# Editing a minibinder against SsrA-binding protein

The target, SsrA-binding protein from the Patescibacteria group: MKKIINRKARFNYQLGERIEAGVVLTGAEVKSAKLGQVSLNESFARIDGKGEAWLVNAHIHPYKFASNENYEPTRSRKLLLKKAEIEHLLKELEGKNLSLIPTAIYTKKNRVKVELTIGKGKKQWDKRQTIKKREQDREAGRLMRQKR

The starting binder, 85 residues long: DDYIRAYLRLLRLLEEREERISRRGNVDRGLLERLFGEFLREQQGELRERLKNAKNPEERRRVYRQGLREFDNFIKVELRRRRRQ

This is the structural model for those sequences.
């Protein structure tokens, strides 16, 4: 399958550590995913109170040749991570404004995998720094024109 | 360790509360999941700090109760705000 990338993740988050997880899908969902009929837009990952990881709000289209009675395309799906990896993530997600973001979904050795990335949300502080840099760049440009 | 187990317990309590709200049937399940995620993203650092500072089971239980109240209030405010839109 073609690798599906969460393109908005880099816009919305300062991305850090990455980890690969398995994901529990039905047979029909695997077929849809291999056809590229997946969206990670607005998805996130979460560790629950039982210490298990979940892919939330990822969209997998109903597979055309399956029974789709009561199928929910954005149902939460269990992520497969080792216990040590989940404990590591719990420690790393301790700070404010940190999220576990699904940044890509793909096939590896005929199994669907999800790339999870720790992200810090970009807020008004980030916007303020961007504005500041644009102003500095404009000022530098004016100075260059004046050097004659 | 004891702090991680306490935090997982807090998550279970919040998840049980989320489920009860969902069963009332007047909130979209997808929206509630998003709001829960937003609550955790904004509050997890402070809640974890309170748990680290709790010196005994009674203080830990107080953190749990406070977290549940804060969750309930967050959901109420967000649902009221969205009904106006």
């Amino acid at each position: 399958m073609k690798k599906i990338i969460n393109r908005k993740a880099r816009f919305n988050y300062q991305l850090g550590e990455r980890i690969e997880a398995g994901v529990v899908l039905t047979g029909a969902e695997v077929k849809s995913a291999k056809l590229g009929q997946v969206s990670l837009n607005e998805s996130f990952a979460r560790i629950d109170g039982k210490g298990e990881a979940w892919l939330v709000n990822a969209h997998i289209h109903p597979y055309k040749f399956a029974s789709n009675e009561n199928y929910e395309p954005t149902r939460s799906r269990k992520l497969l991570l080792k216990k040590a990896e989940i404990e590591h993530l719990l420690k790393e997600l301790e700070g404010k404004n940190l999220s576990l973001i699904p940044t890509a979904i793909y096939t590896k050795k005929n199994r669907v995998k999800v790339e999870l990335t720790i992200g810090k949300g970009k807020k008004q502080w980030d916007k303020r720094q961007t504005i500041k840099k644009r102003e500095q760049d404009r000022e530098a440009g004016r100075l260059m024109r004046q050097k004659r | 360790d004891d702090y991680i187990r306490a935090y997982l317990r807090l998550l279970r309590l919040l998840e049980e509360r989320e489920e009860r709200i969902s069963r009332r049937g007047n909130v979209d399940r997808g929206l509630l999941e998003r709001l829960f995620g937003e609550f955790l993203r904004e509050q997890q650092g402070e809640l974890r700090e309170r748990l680290k500072n709790a010196k005994n089971p009674e203080e830990r239980r107080r953190v749990y109760r406070q977290g549940l109240r804060e969750f309930d209030n967050f959901i109420k405010v967000e649902l009221r705000r969205r009904r106006r839109q």

The site combined a strand and loop carrying target R46, D48 and G49 with a helix carrying target L90, K91 and E94. The binder's first two helices lay across both patches, with salt bridges from binder E15 to target R46 and from binder K52 to target E94.

All structures and binding effects here are model predictions, not experimental findings. Each mutant was made from the working design, the best one up to that point.

## 1. F36N and R41M

F36N and R41M left the design a weaker predicted binder and were dropped. Binder F36 had rested against target R46, which the smaller N36 only grazed. Binder M41 gained contact with target Y13 and N97, but the salt bridge from binder E15 to target R46 disappeared. Poorer engagement of that arginine may have outweighed the gains, though neither edit was tested alone.

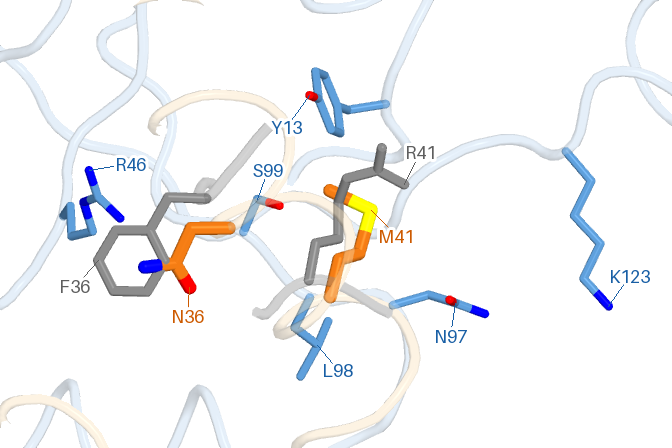
F36N and R41M near target Y13, R46, N97 and S99, with old side chains gray, new ones orange and target residues blue. Each close-up shows one of several predicted models, with close polar atoms joined by dashes; the discussion ignores those that don't recur across predictions.

## 2. L11V

With L11V in place, predicted binding was about the same as for the working design, so L11 stayed. The shorter valine in the first helix still met target D48 and G49, although the pose shifted and binder L8 lost contact with target G49. Either aliphatic side chain seemed adequate here.

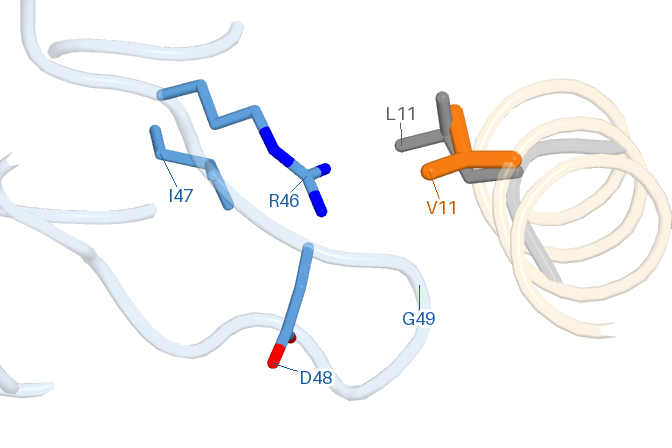
L11V beside target D48 and G49.

## 3. L11F and R48P

When L11F and R48P were introduced, predicted binding declined sharply, and both were discarded. Binder L11 had touched target D48 and G49, while binder R48 had hydrogen-bonded to the backbone of target L90. The mutant could not be placed reliably. Proline cannot donate that bond and tends to break helices, but the bulkier phenylalanine may also have contributed.

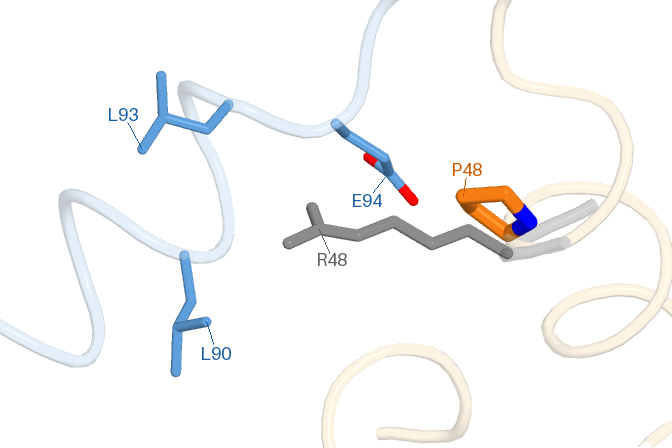
R48P near target L90, L93 and E94.

## 4. R41K

R41K left the design an equally good binder in the model and was not kept. This second-helix residue retained its positive charge and traded a glancing contact with target S99 for one with target Y13. Elsewhere, binder R48 gained contact with target L93 as binder I4 lost target K91, suggesting little net change.

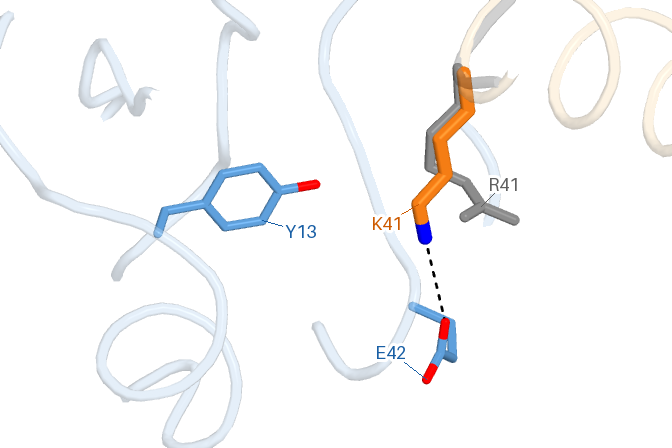
R41K near target Y13 and E42.

## 5. I4W

With I4W in place, computed binding was far weaker than for the working design, which kept I4. The isoleucine had nestled against L90 and K91 on the target helix, whereas the mutant had no dependable pose. Tryptophan's broad ring was probably too large for that space.

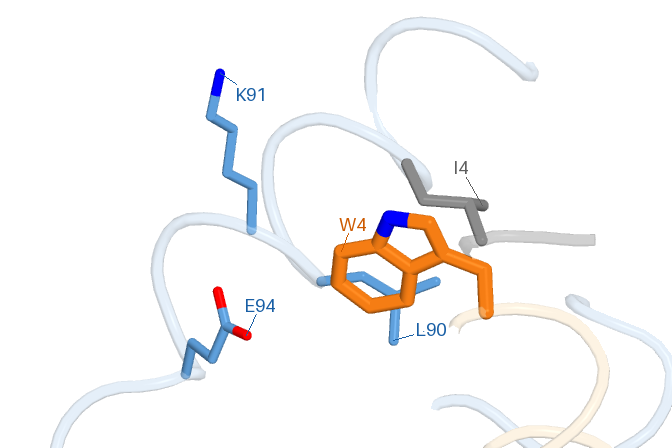
I4W beside target L90, K91 and E94.

## 6. E15D and R34I

When E15D and R34I were introduced, predicted binding improved, and this mutant became the working design. In a shifted pose, the shorter binder D15 kept the salt bridge to target R46 and the hydrogen bond to the backbone of target G49, despite nearing the like-charged target D48. In the binder's second helix, R34 had only brushed target N57, whereas I34 packed against target N57 and R134. That packing may have helped, but the two edits could not be separated.

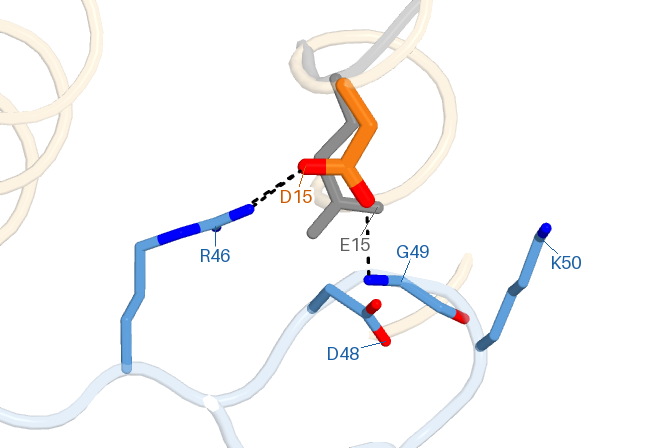
E15D among target R46, D48 and G49.

## 7. L8F and Q85I

L8F and Q85I left the design a much weaker predicted binder and were set aside. Binder L8 had spanned target G49 and L90, while Q85, at the binder's tail, had no lasting contact. No trustworthy pose emerged. Crowding by the aromatic ring at position 8 seemed the likelier cause, though it was not isolated.

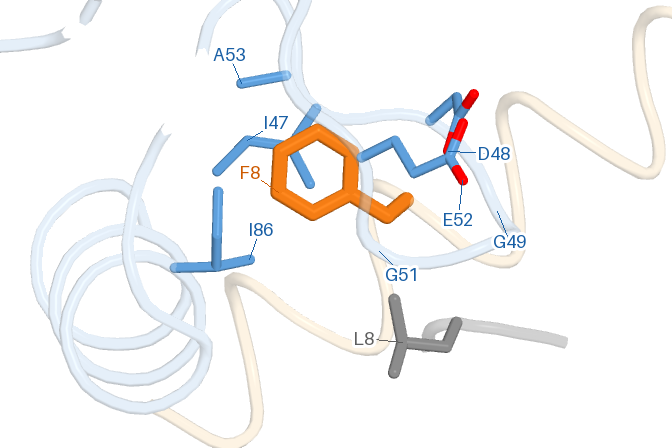
L8F near target I47, D48, G49 and G51.

## 8. R48L

With R48L in place, modelled binding was far weaker, so the arginine stayed. Binder R48 had hydrogen-bonded to the backbone of target L90 and L93 and lain against target E94. With leucine, the binder's placement became uncertain. Leucine suits helices but has no side-chain donor, which pointed to a need for arginine's reach and hydrogen bonds.

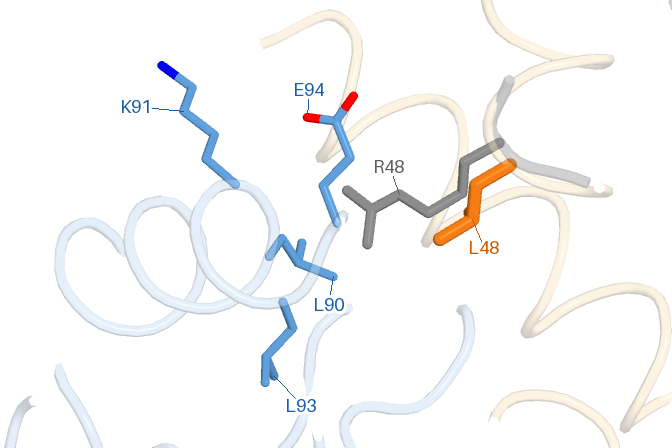
R48L beside target L90, L93 and E94.

## 9. Y3K

When Y3K was introduced, predicted binding improved, and the edit was carried forward. Binder Y3 had leaned on target E94, yet K3 made no persistent contact. Binder R41 and Q44 gained hydrogen bonds to the backbone of target N97 and L93, respectively, while binder R48 lost its bond to target L93. The benefit may have been indirect, since contacts at position 3 did not explain it.

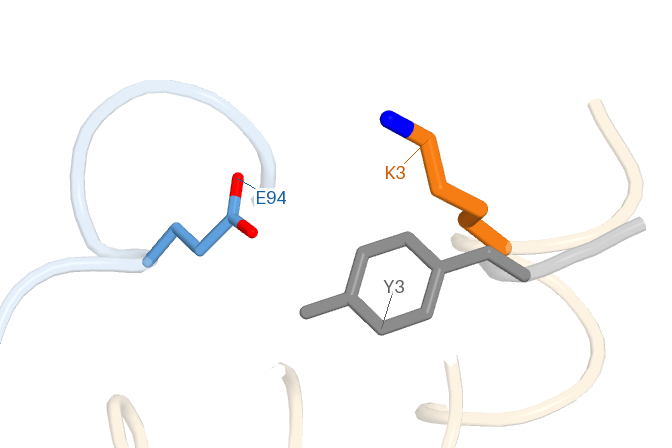
Y3K with target E94.

## 10. L8Y and I34W

L8Y and I34W left the design a far weaker binder by prediction, and neither was kept. Binder L8 had contacted target G49 and L90, and binder I34 had contacted target N57. The mutant lacked a reliable pose. As with L8F, a ring at position 8 may have been too bulky, but so may the tryptophan at 34.

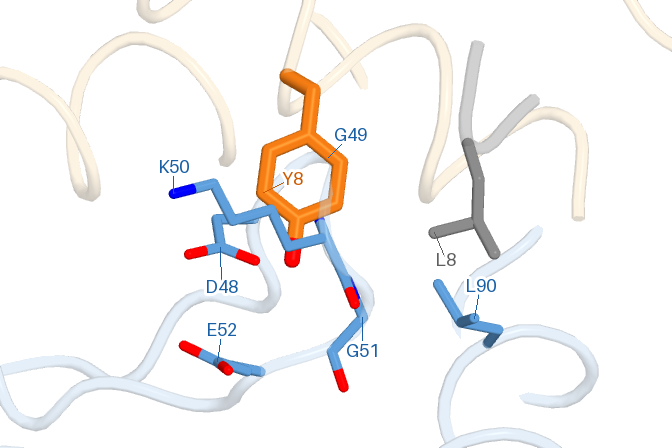
L8Y near target D48, G49 and L90.

## 11. K52R

With K52R in place, expected binding was about the same, and the working design kept K52. That second-helix lysine no longer had a steady partner, whereas R52 formed a salt bridge with target E94. The pose also shifted, and binder R81 came near target K132, a repulsion that may have offset the gain.

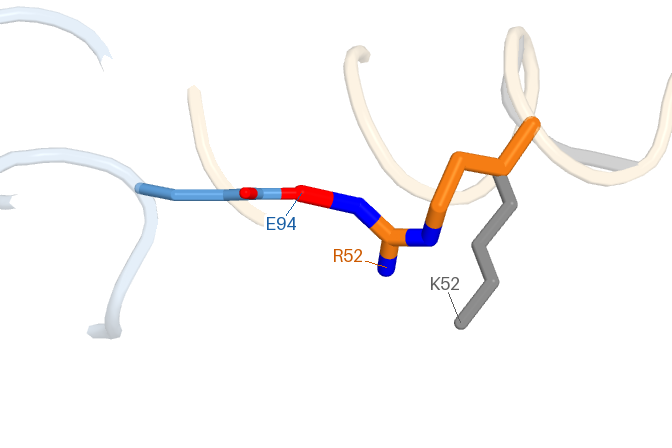
K52R with target E94.

## 12. I4V and R41H

When I4V and R41H were introduced, computed binding declined, and both were dropped. Binder V4 touched target L90 and K91, where I4 had touched only the latter. Binder H41 lost the arginine's backbone-to-backbone hydrogen bond with target N97 but bonded to target S99 and the backbone of target L98. These apparently richer contacts did not account for the decline.

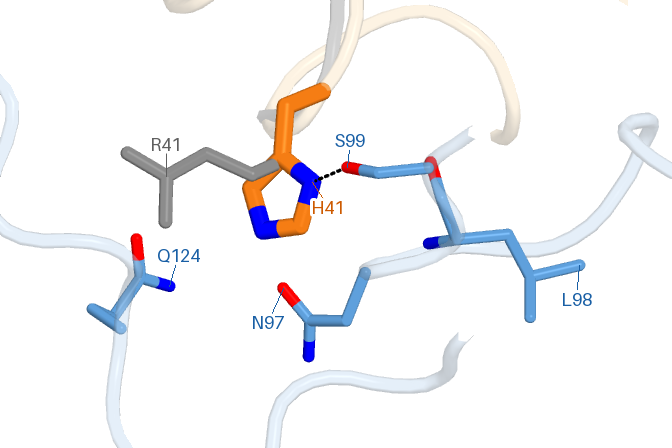
R41H beside target N97, L98 and S99.

## 13. G30T and G45S

G30T and G45S left the design a stronger predicted binder, and both joined the working design. The two second-helix glycines had offered little or no contact. Binder T30 now met target N57 and hydrogen-bonded to target T74, while binder S45 met target K96 and bonded to the backbone of target E94. Binder E33 also exchanged a hydrogen bond to target S76 for a salt bridge with target R46. Small hydroxyl side chains plausibly suited these polar edges, and replacing glycine may have steadied the helix. Each edit's share remained unknown.

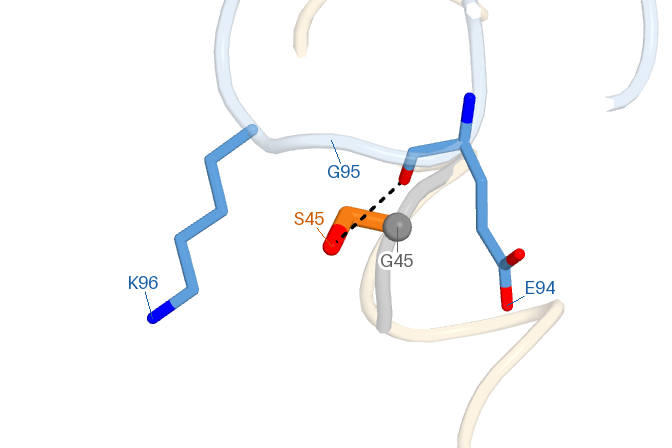
G45S beside target E94, G95 and K96.

## 14. R48L and G67A

With R48L and G67A in place, predicted binding was much weaker than for the working design, and the pair was discarded. Binder L48 still touched target E94 but lost the hydrogen bond to the backbone of target L90. Position 67, in the binder's third helix, had no regular target contact before or after. A new salt bridge from binder K3 to target E94 did not compensate. Given mutant 8, R48L was the probable cause.

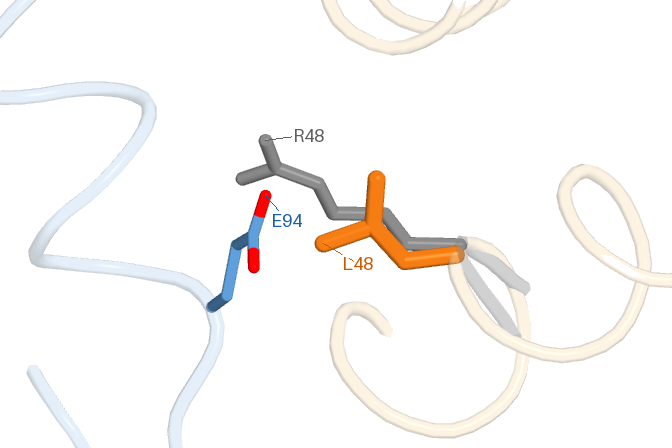
R48L with target E94.

## 15. E49S and K52R

When E49S and K52R were introduced, modelled binding held steady, and neither was adopted. Binder position 49 had no stable target contact with either side chain. Binder R52 paired with target E94, which K52 had only skimmed, but binder E33 lost its salt bridge to target R46. One ion pair may simply have replaced another.

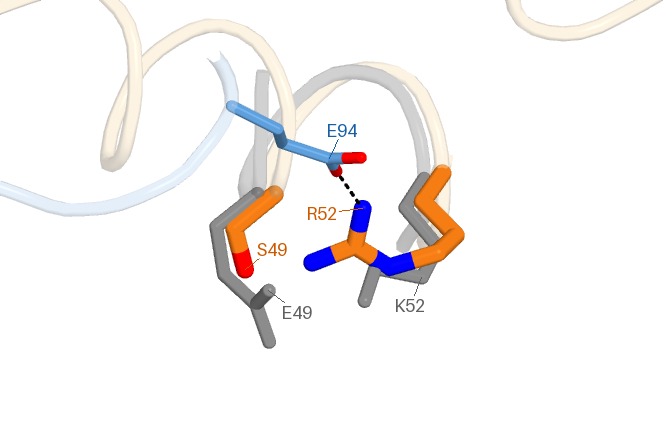
E49S and K52R with target E94.

## 16. Y7F and L40F

Y7F and L40F left the design a far weaker predicted binder and were not kept. Binder Y7 had packed against target L90, and binder L40 against target R46. With no credible pose for the mutant, the missing hydroxyl at 7 and the added bulk at 40 both remained possible causes.

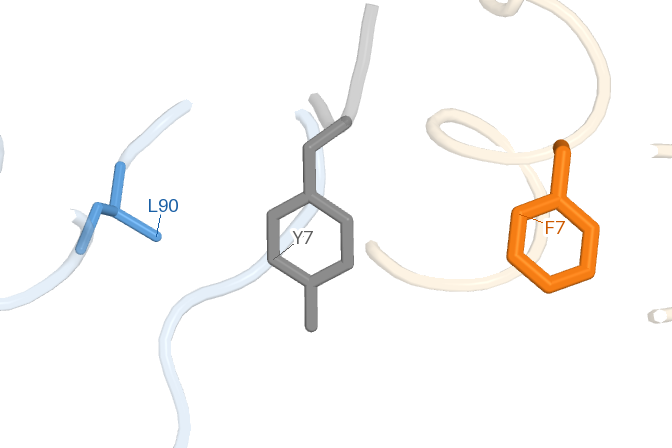
Y7F beside target L90.

## What this target wants from a binder

The best design was mutant 13, carrying Y3K, E15D, G30T, R34I and G45S. It had a confidently modelled interface and was predicted to bind far better than the starting design.

Its sequence: DDKIRAYLRLLRLLDEREERISRRGNVDRTLLEILFGEFLREQQSELRERLKNAKNPEERRRVYRQGLREFDNFIKVELRRRRRQ

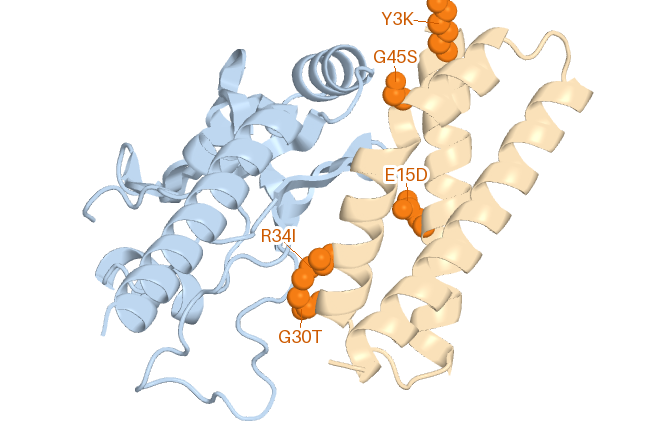
The whole final complex, with the target pale blue, the binder pale orange and side chains changed from the start shown as orange spheres.

The predictions favored a first helix that laid I4, Y7, L8 and L11 across target D48, G49, L90 and K91. Around target R46, they favored a mix of acids and hydrophobic packing, supplied by binder D15, E33, F36 and L40. The clearest preference was for arginine at binder position 48, donating a hydrogen bond to the target helix's backbone alongside binder Q44 and S45.

They also favored lysine at binder position 3, aspartate at 15 together with isoleucine at 34, and small hydroxyl side chains together at 30 and 45. Valine at 11, lysine at 41 and arginine at 52 were tolerated without gain, even when a salt bridge appeared.

The predictions argued most directly against tryptophan at binder position 4 and leucine at 48. Proline at 48, asparagine at 36, methionine or histidine at 41, and new aromatic rings at 8, 11, 34 or 40 also warranted caution, although each was tested only alongside another edit.